Engineer: The target is a DUF2799 domain-containing protein from Vibrio, possibly just one domain of it.

Target sequence: MNSDWLQFGLQQGERGLLKLSVEKLATSDELYLAYSDGYEQGRAMYCQQNAYILGVIGKPYLGVCDKDNVFFQQDYISGRQSTAGRF

Our starting design is an 84-residue minibinder: SLKALFEEGIAILENVSPDSYEKAKRIGEKIIAEAKSSGDISDKVHIAIIMYRQALDTLEDEEYPLEVIKEIVEDMSELVASLN

Predicted starting complex, target first:
């Protein structure tokens, strides 16, 4: 069902994982569109978080927000360099 | 069973060691063979196979942090738990 693929995309985007290509999904165009719609919604939510705090807590950042916010990567790096994240 | 194979692979991927890639890859081959023999793969099984492949690709490449594998495996484990 489209709902399974939509939910899968949403989960991937919310975690900031890289968007899967059409070829890697190996599914119908309709189901790919459901995945893609979910993924972009999840990515939008993921990119609303504070990039500095993400860096402080030490979670990986795969670059998925850079095209929409040119400062996200730099804020992330600043968080990684803070002494608060090293405990 | 297909669920049991997924659970075996998940256990390996949750505790990554130097031989985990080869072990998990062999189980992935069994998963594909079992899915082919069944002939009718639900959307959930299809998605679980994609997640399994994604974890293997991440482990093989070593360009991504191991934390990425943990996140993929967490989502896959929930999905696999929902299989009959």

Where does it sit?

Analyst: Its third helix lies against target Asp4, Trp5, Phe8 and Leu25, while its fourth helix and the preceding loop reach toward Arg15 and Pro60. All structures here are models, and the binding outcomes are predicted from them, not measured.

Engineer: Each candidate is compared with the parent, the best design so far. Binder Lys44 forms a salt bridge with target Asp4, and Gln54 hydrogen-bonds to Gln12 and touches Leu20. Which way would K44R with Q54R move binding?

Analyst: Sharply downward, by prediction. Both arginines keep those contacts, and Arg54 adds target Leu17 and the Leu18 backbone. A bulky charge may suit those leucines poorly.

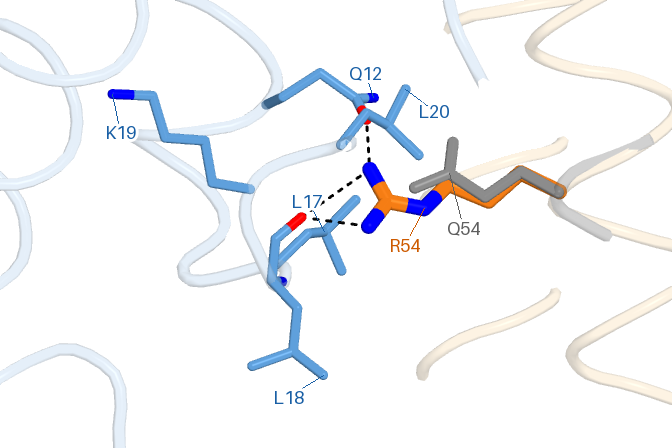
Q54R near Gln12, Leu17, Leu18 and Leu20, with the old side chain gray, the new orange and target residues blue. Dashes in these pictures mark polar contacts in a single prediction; the text follows the consensus of the predictions, so the two can differ.

Engineer: Met51 rests on target Phe8, and Val68 grazes Leu17 and Leu62. How do you rate M51Q with V68T for predicted affinity?

Analyst: Null, most likely. Gln51 still meets Phe8, and Thr68 stays peripheral. Similar size may be enough here.

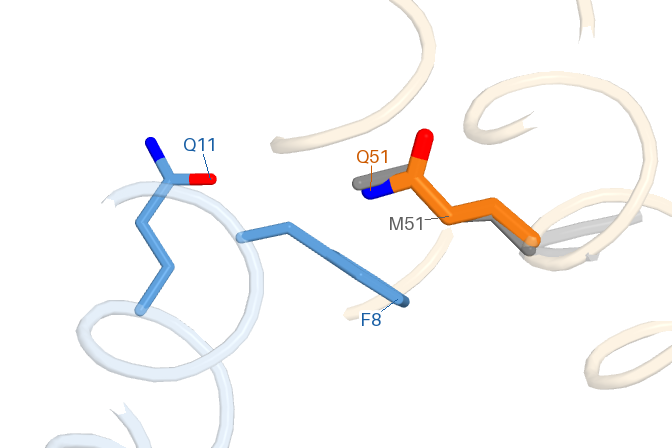
M51Q beside target Phe8 and Gln11.

Engineer: Gln54 bonds to target Gln12, and Glu71 leans on Arg15. Do Q54M and E71D impair binding?

Analyst: No, predicted binding is intact. Met54 touches Gln12 without the hydrogen bond, while Asp71 forms a salt bridge with Arg15, possibly compensating.

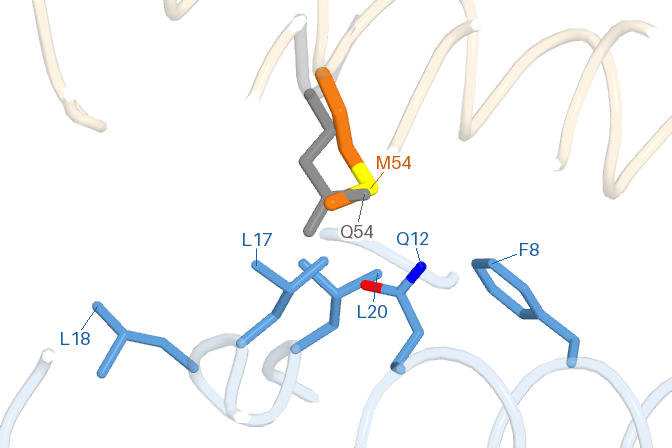
Q54M near target Gln12 and Leu20.

Engineer: Pro65, in the binder's loop, touches target Pro60, and Glu71 lies along Arg15. Where would P65E with E71I take binding?

Analyst: Upward, in the prediction, making this the new parent. Glu65 keeps Pro60, and Ile71 spans Arg15 and Leu17, plausibly burying nonpolar surface. Other contacts shift too, so neither mutation earns sole credit.

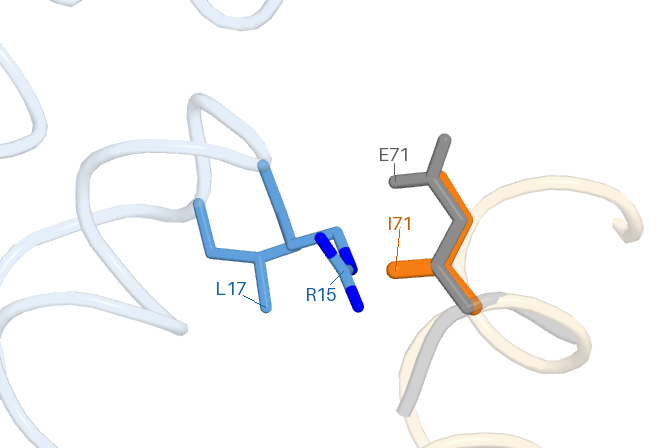
E71I beside target Arg15 and Leu17.

Engineer: Ile47 nestles against target Asp4, Trp5 and Phe8. Glu67 pairs with Lys59 and touches Pro60. What is your rating of I47R with E67V?

Analyst: Strongly negative, most likely. The model cannot place the binder reliably. Burying a charge against aromatic rings could be costly.

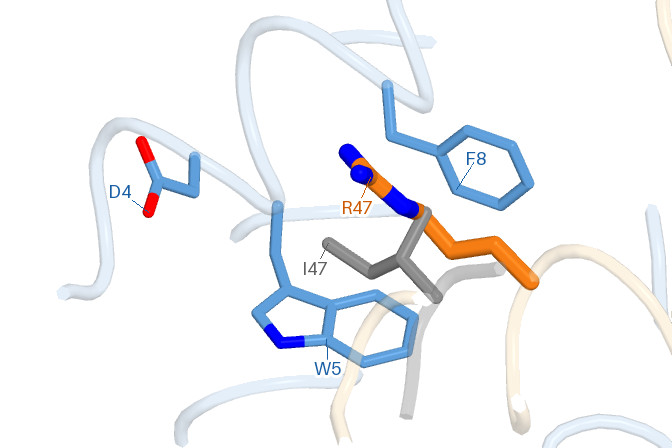
I47R with target Asp4, Trp5 and Phe8.

Engineer: Ile50 contacts target Trp5, Phe8 and Leu25, and Gln54 bonds to Gln12. Do I50L and Q54E hurt binding?

Analyst: Yes, severely, as modelled. Leu50 keeps those neighbors, while Glu54 trades Gln12 for a salt bridge with Lys24. Both charged replacements at 54 accompany large losses, hinting that it prefers neutrality.

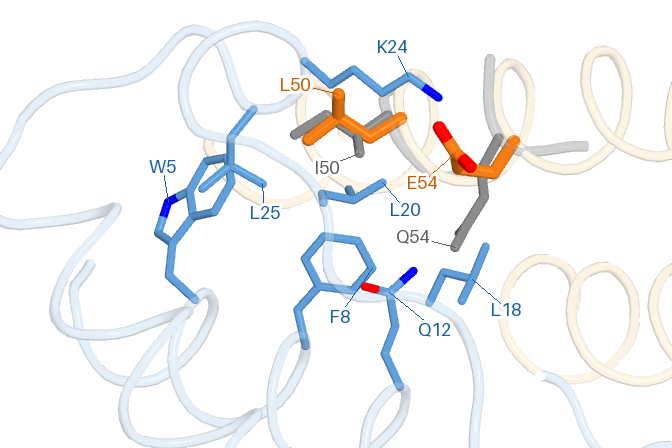
I50L and Q54E among target Trp5, Phe8, Gln12, Lys24 and Leu25.

Engineer: Binder Glu63 and Lys70 make no lasting target contact. Would E63D with K70R shift binding?

Analyst: It is predicted to stay put. Both keep their charge and remain outside the interface.

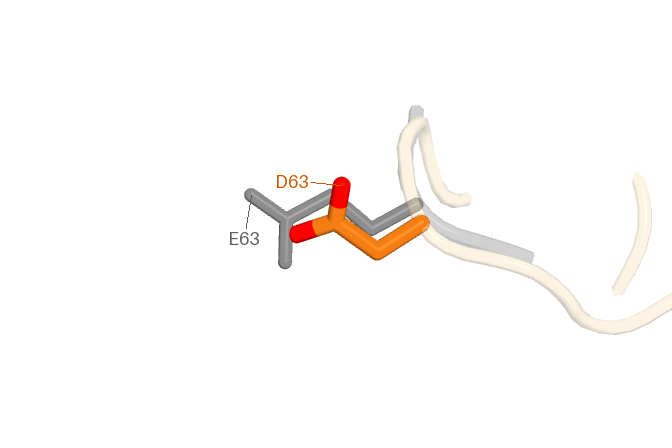
E63D, with no target residue close enough to show.

Engineer: His46 touches target Trp5 and Thr27 and bonds to the Leu25 and Ala26 backbone. Glu67 pairs with Lys59. Are H46T and E67A positive, negative or null?

Analyst: Null, by prediction. Thr46 retains only Trp5, and Ala67 only Pro60. The lost polar bonds may be worth little where water competes for them.

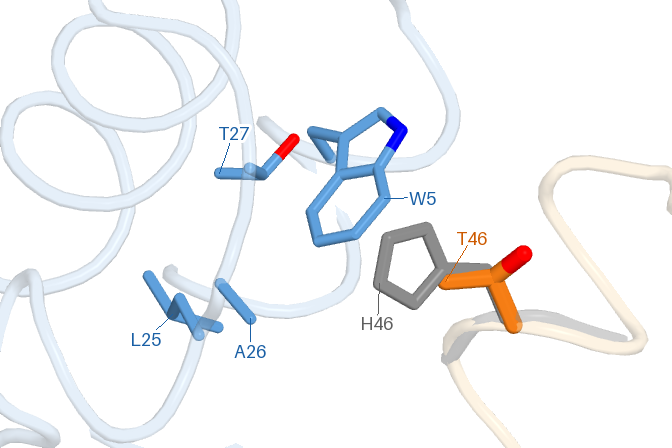
H46T near target Trp5, Leu25, Ala26 and Thr27.

Engineer: Ile50 sits against target Trp5, Phe8 and Leu25, while Thr58 has no steady partner. Do I50V and T58V weaken binding?

Analyst: No, predicted binding improves, and both carry into the new parent. Val50 keeps Phe8 and Leu25 but leaves Trp5, and Val58 stays clear of the target. A smaller side chain at 50 may seat the helix better, though its effect isn't isolated.

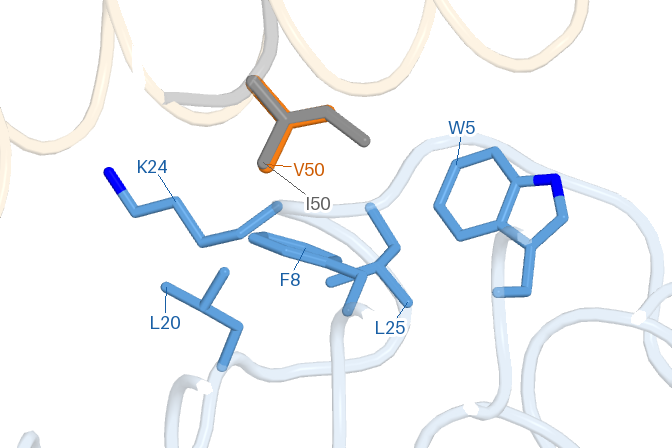
I50V near target Trp5, Phe8 and Leu25.

Engineer: Val68 now contacts target Pro60 and Leu62, and Ile71 covers Arg15 and Leu17. Which direction for V68N with I71K?

Analyst: Downward, as computed. Asn68 swaps Leu62 for Leu17, while Lys71 bonds to the Arg15 backbone but loses Leu17. Polar groups probably cover these leucines poorly, and lysine brings like charge near Arg15.

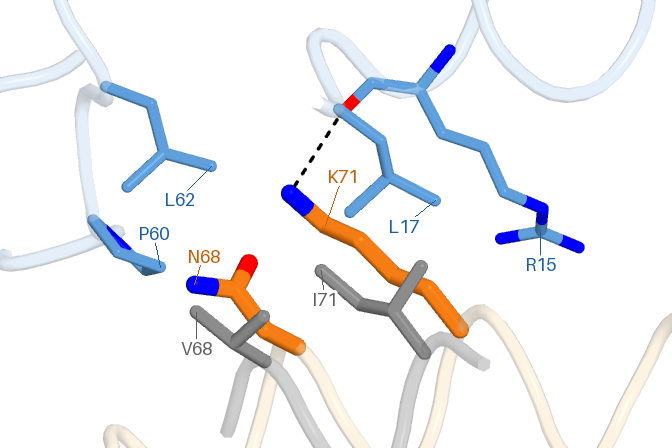
V68N and I71K with target Arg15, Leu17, Pro60 and Leu62.

Engineer: Binder Ser37 and Tyr52 have no regular contact with the target. How would you rate S37A with Y52H?

Analyst: Most likely null. Neither replacement engages the target either.

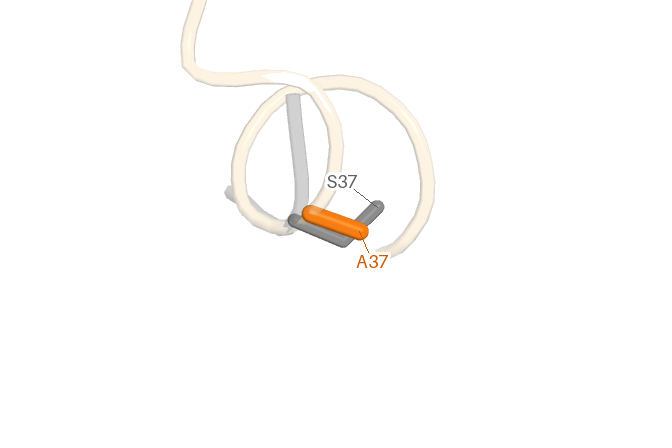
S37A, with no target residue in range.

Engineer: Ile72 touches target Leu17. Asp75 hydrogen-bonds to Gln11 and forms a salt bridge with Arg15. Is binding impaired by I72F with D75Y?

Analyst: Yes, heavily, in the prediction. Phe72 keeps Leu17, and Tyr75 lies against Phe8 and Gln11, but both polar links vanish, as does binder Gln54's bond to Gln12. The rings may crowd the interface.

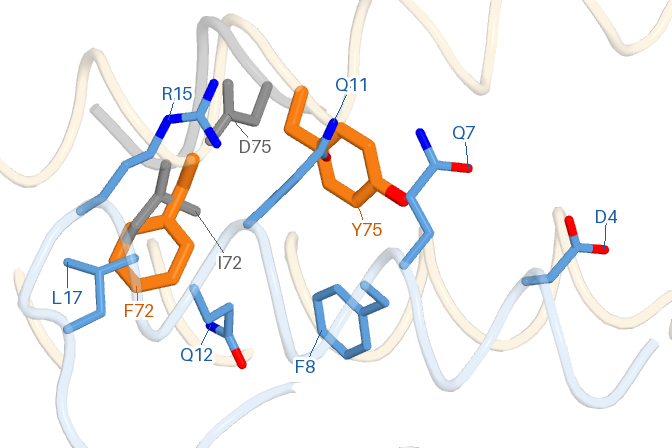
D75Y and I72F near target Phe8, Gln11, Arg15 and Leu17.

Engineer: Ile47 lies against target Asp4, Trp5 and Phe8, and Glu65 now just brushes Pro60. Which way would I47A with E65M push binding?

Analyst: Far downward, by prediction, with no dependable arrangement of the complex. Alanine probably leaves a gap beside the aromatic rings.

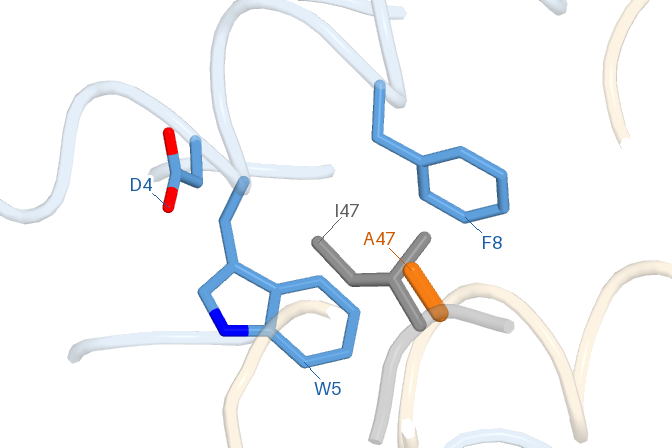
I47A with target Asp4, Trp5 and Phe8.

Engineer: Take Ile47 on that same patch, and Asp75, linked to target Gln11 and Arg15. How do I47Y and D75L rate?

Analyst: Very negative, most likely, and the binder's placement is again uncertain. Tyrosine may be too large, and leucine cannot supply aspartate's polar bonds.

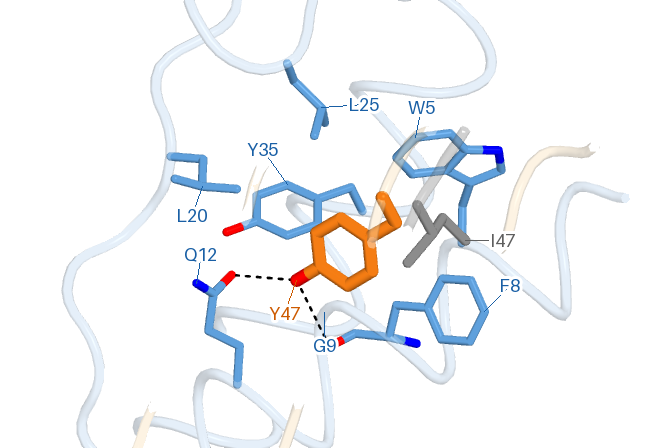
I47Y near target Trp5, Phe8 and Leu25.

Engineer: Val68 meets target Pro60 and Leu62, and Ile72 meets Leu17. Do V68M and I72L cost any binding?

Analyst: Yes, the predictions show a loss. Met68 adds Leu17, but Leu72 only skims it and binder Ile71 loses it. Methionine may be displacing its neighbors.

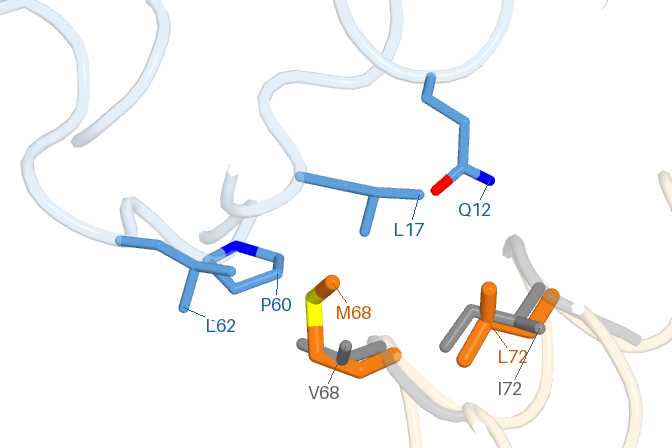
V68M and I72L near target Leu17, Pro60 and Leu62.

Engineer: Met51 rests on target Phe8, and Val68 on Pro60 and Leu62. Where does binding go with M51V and V68I?

Analyst: Steeply down, as modelled. Both keep their partners, so the contacts don't explain the drop.

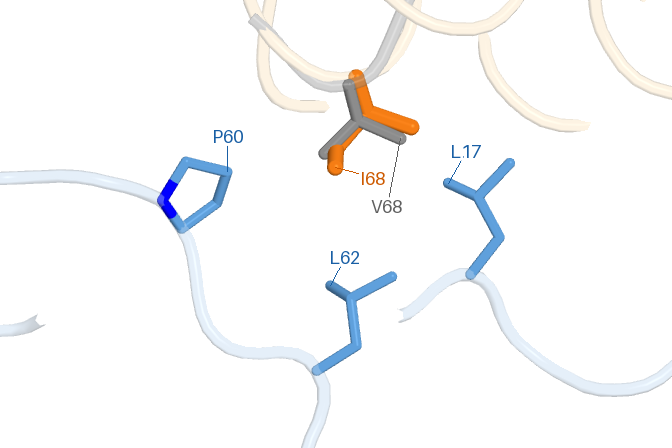
V68I near target Leu17, Pro60 and Leu62.

Engineer: Ile47 meets target Asp4, Trp5 and Phe8, and Asp75 bonds to Gln11 and Arg15. What is your call on I47L with D75F?

Analyst: Negative, most likely. Leu47 loses Asp4, as does binder Lys44. Phe75 spreads over Phe8, Gln11, Gln12 and Arg15, but broad contact may not replace charge pairing.

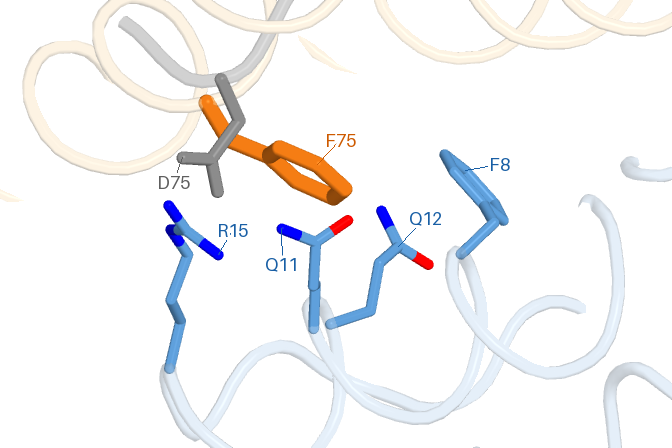
D75F with target Phe8, Gln11, Gln12 and Arg15.

Engineer: With Ile47 on target Asp4, Trp5 and Phe8, and Glu65 grazing Pro60, would I47F and E65S impair binding?

Analyst: Yes, predicted binding falls. Both keep their neighbors, but binder Lys44 loses Asp4 and His46 loses Thr27, suggesting that the ring nudges the helix.

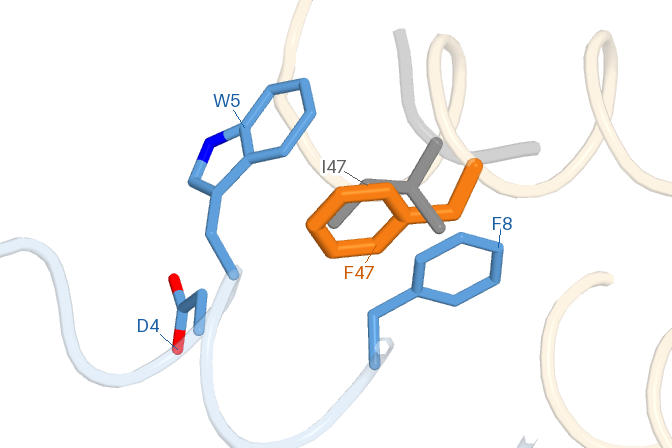
I47F with target Asp4, Trp5 and Phe8.

Engineer: Glu65 skims target Pro60, and Ile71 spans Arg15 and Leu17. Which way do E65L and I71A move binding?

Analyst: Downward, by prediction. Leu65 remains marginal and Ala71 keeps only Arg15, while binder Ile72 also loses Leu17. Alanine is probably too short to cover that leucine.

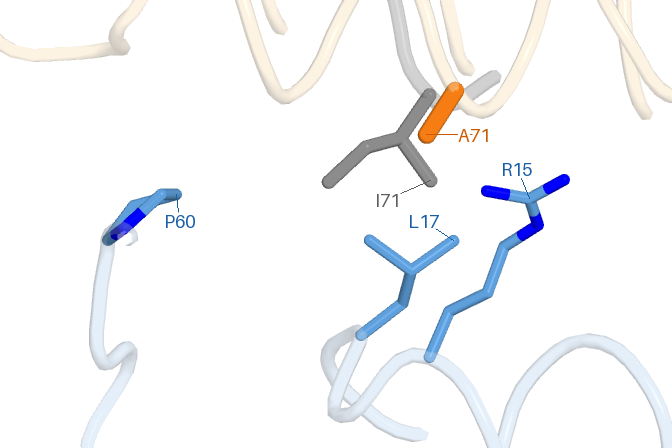
I71A near target Arg15, Leu17 and Pro60.

Engineer: Which design is best overall?

Analyst: The one carrying I50V, T58V, P65E and E71I. It has a confidently modelled interface and is predicted to bind better than the start.

Its sequence is: SLKALFEEGIAILENVSPDSYEKAKRIGEKIIAEAKSSGDISDKVHIAIVMYRQALDVLEDEEYELEVIKIIVEDMSELVASLN

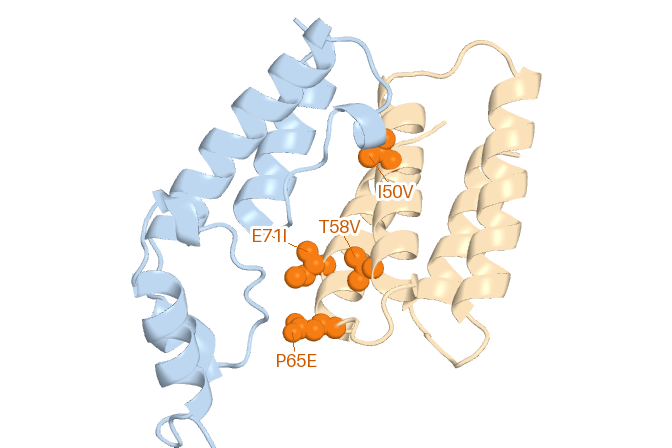
The final complex, with the target pale blue, the binder pale orange and the changed side chains as orange spheres.

Engineer: So what does this target want from a binder?

Analyst: The predictions favor well-fitted aliphatic side chains on its two nonpolar patches. Around target Trp5, Phe8 and Leu25, that means binder Ile47 and the smaller Val50, with methionine or glutamine at 51. Around Leu17, Pro60 and Leu62, it means Val68, Ile71 and Ile72. They also favor Asp75 facing target Gln11 and Arg15, and an uncharged residue at 54. The polar bonds of binder His46 and Glu67 look dispensable.

Mutations come in pairs, so single-position lessons are inferences. Still, the predictions argue against replacing Ile47, putting charge at 54, enlarging 68, using lysine or alanine at 71, and trading Asp75 for a bulky, uncharged side chain.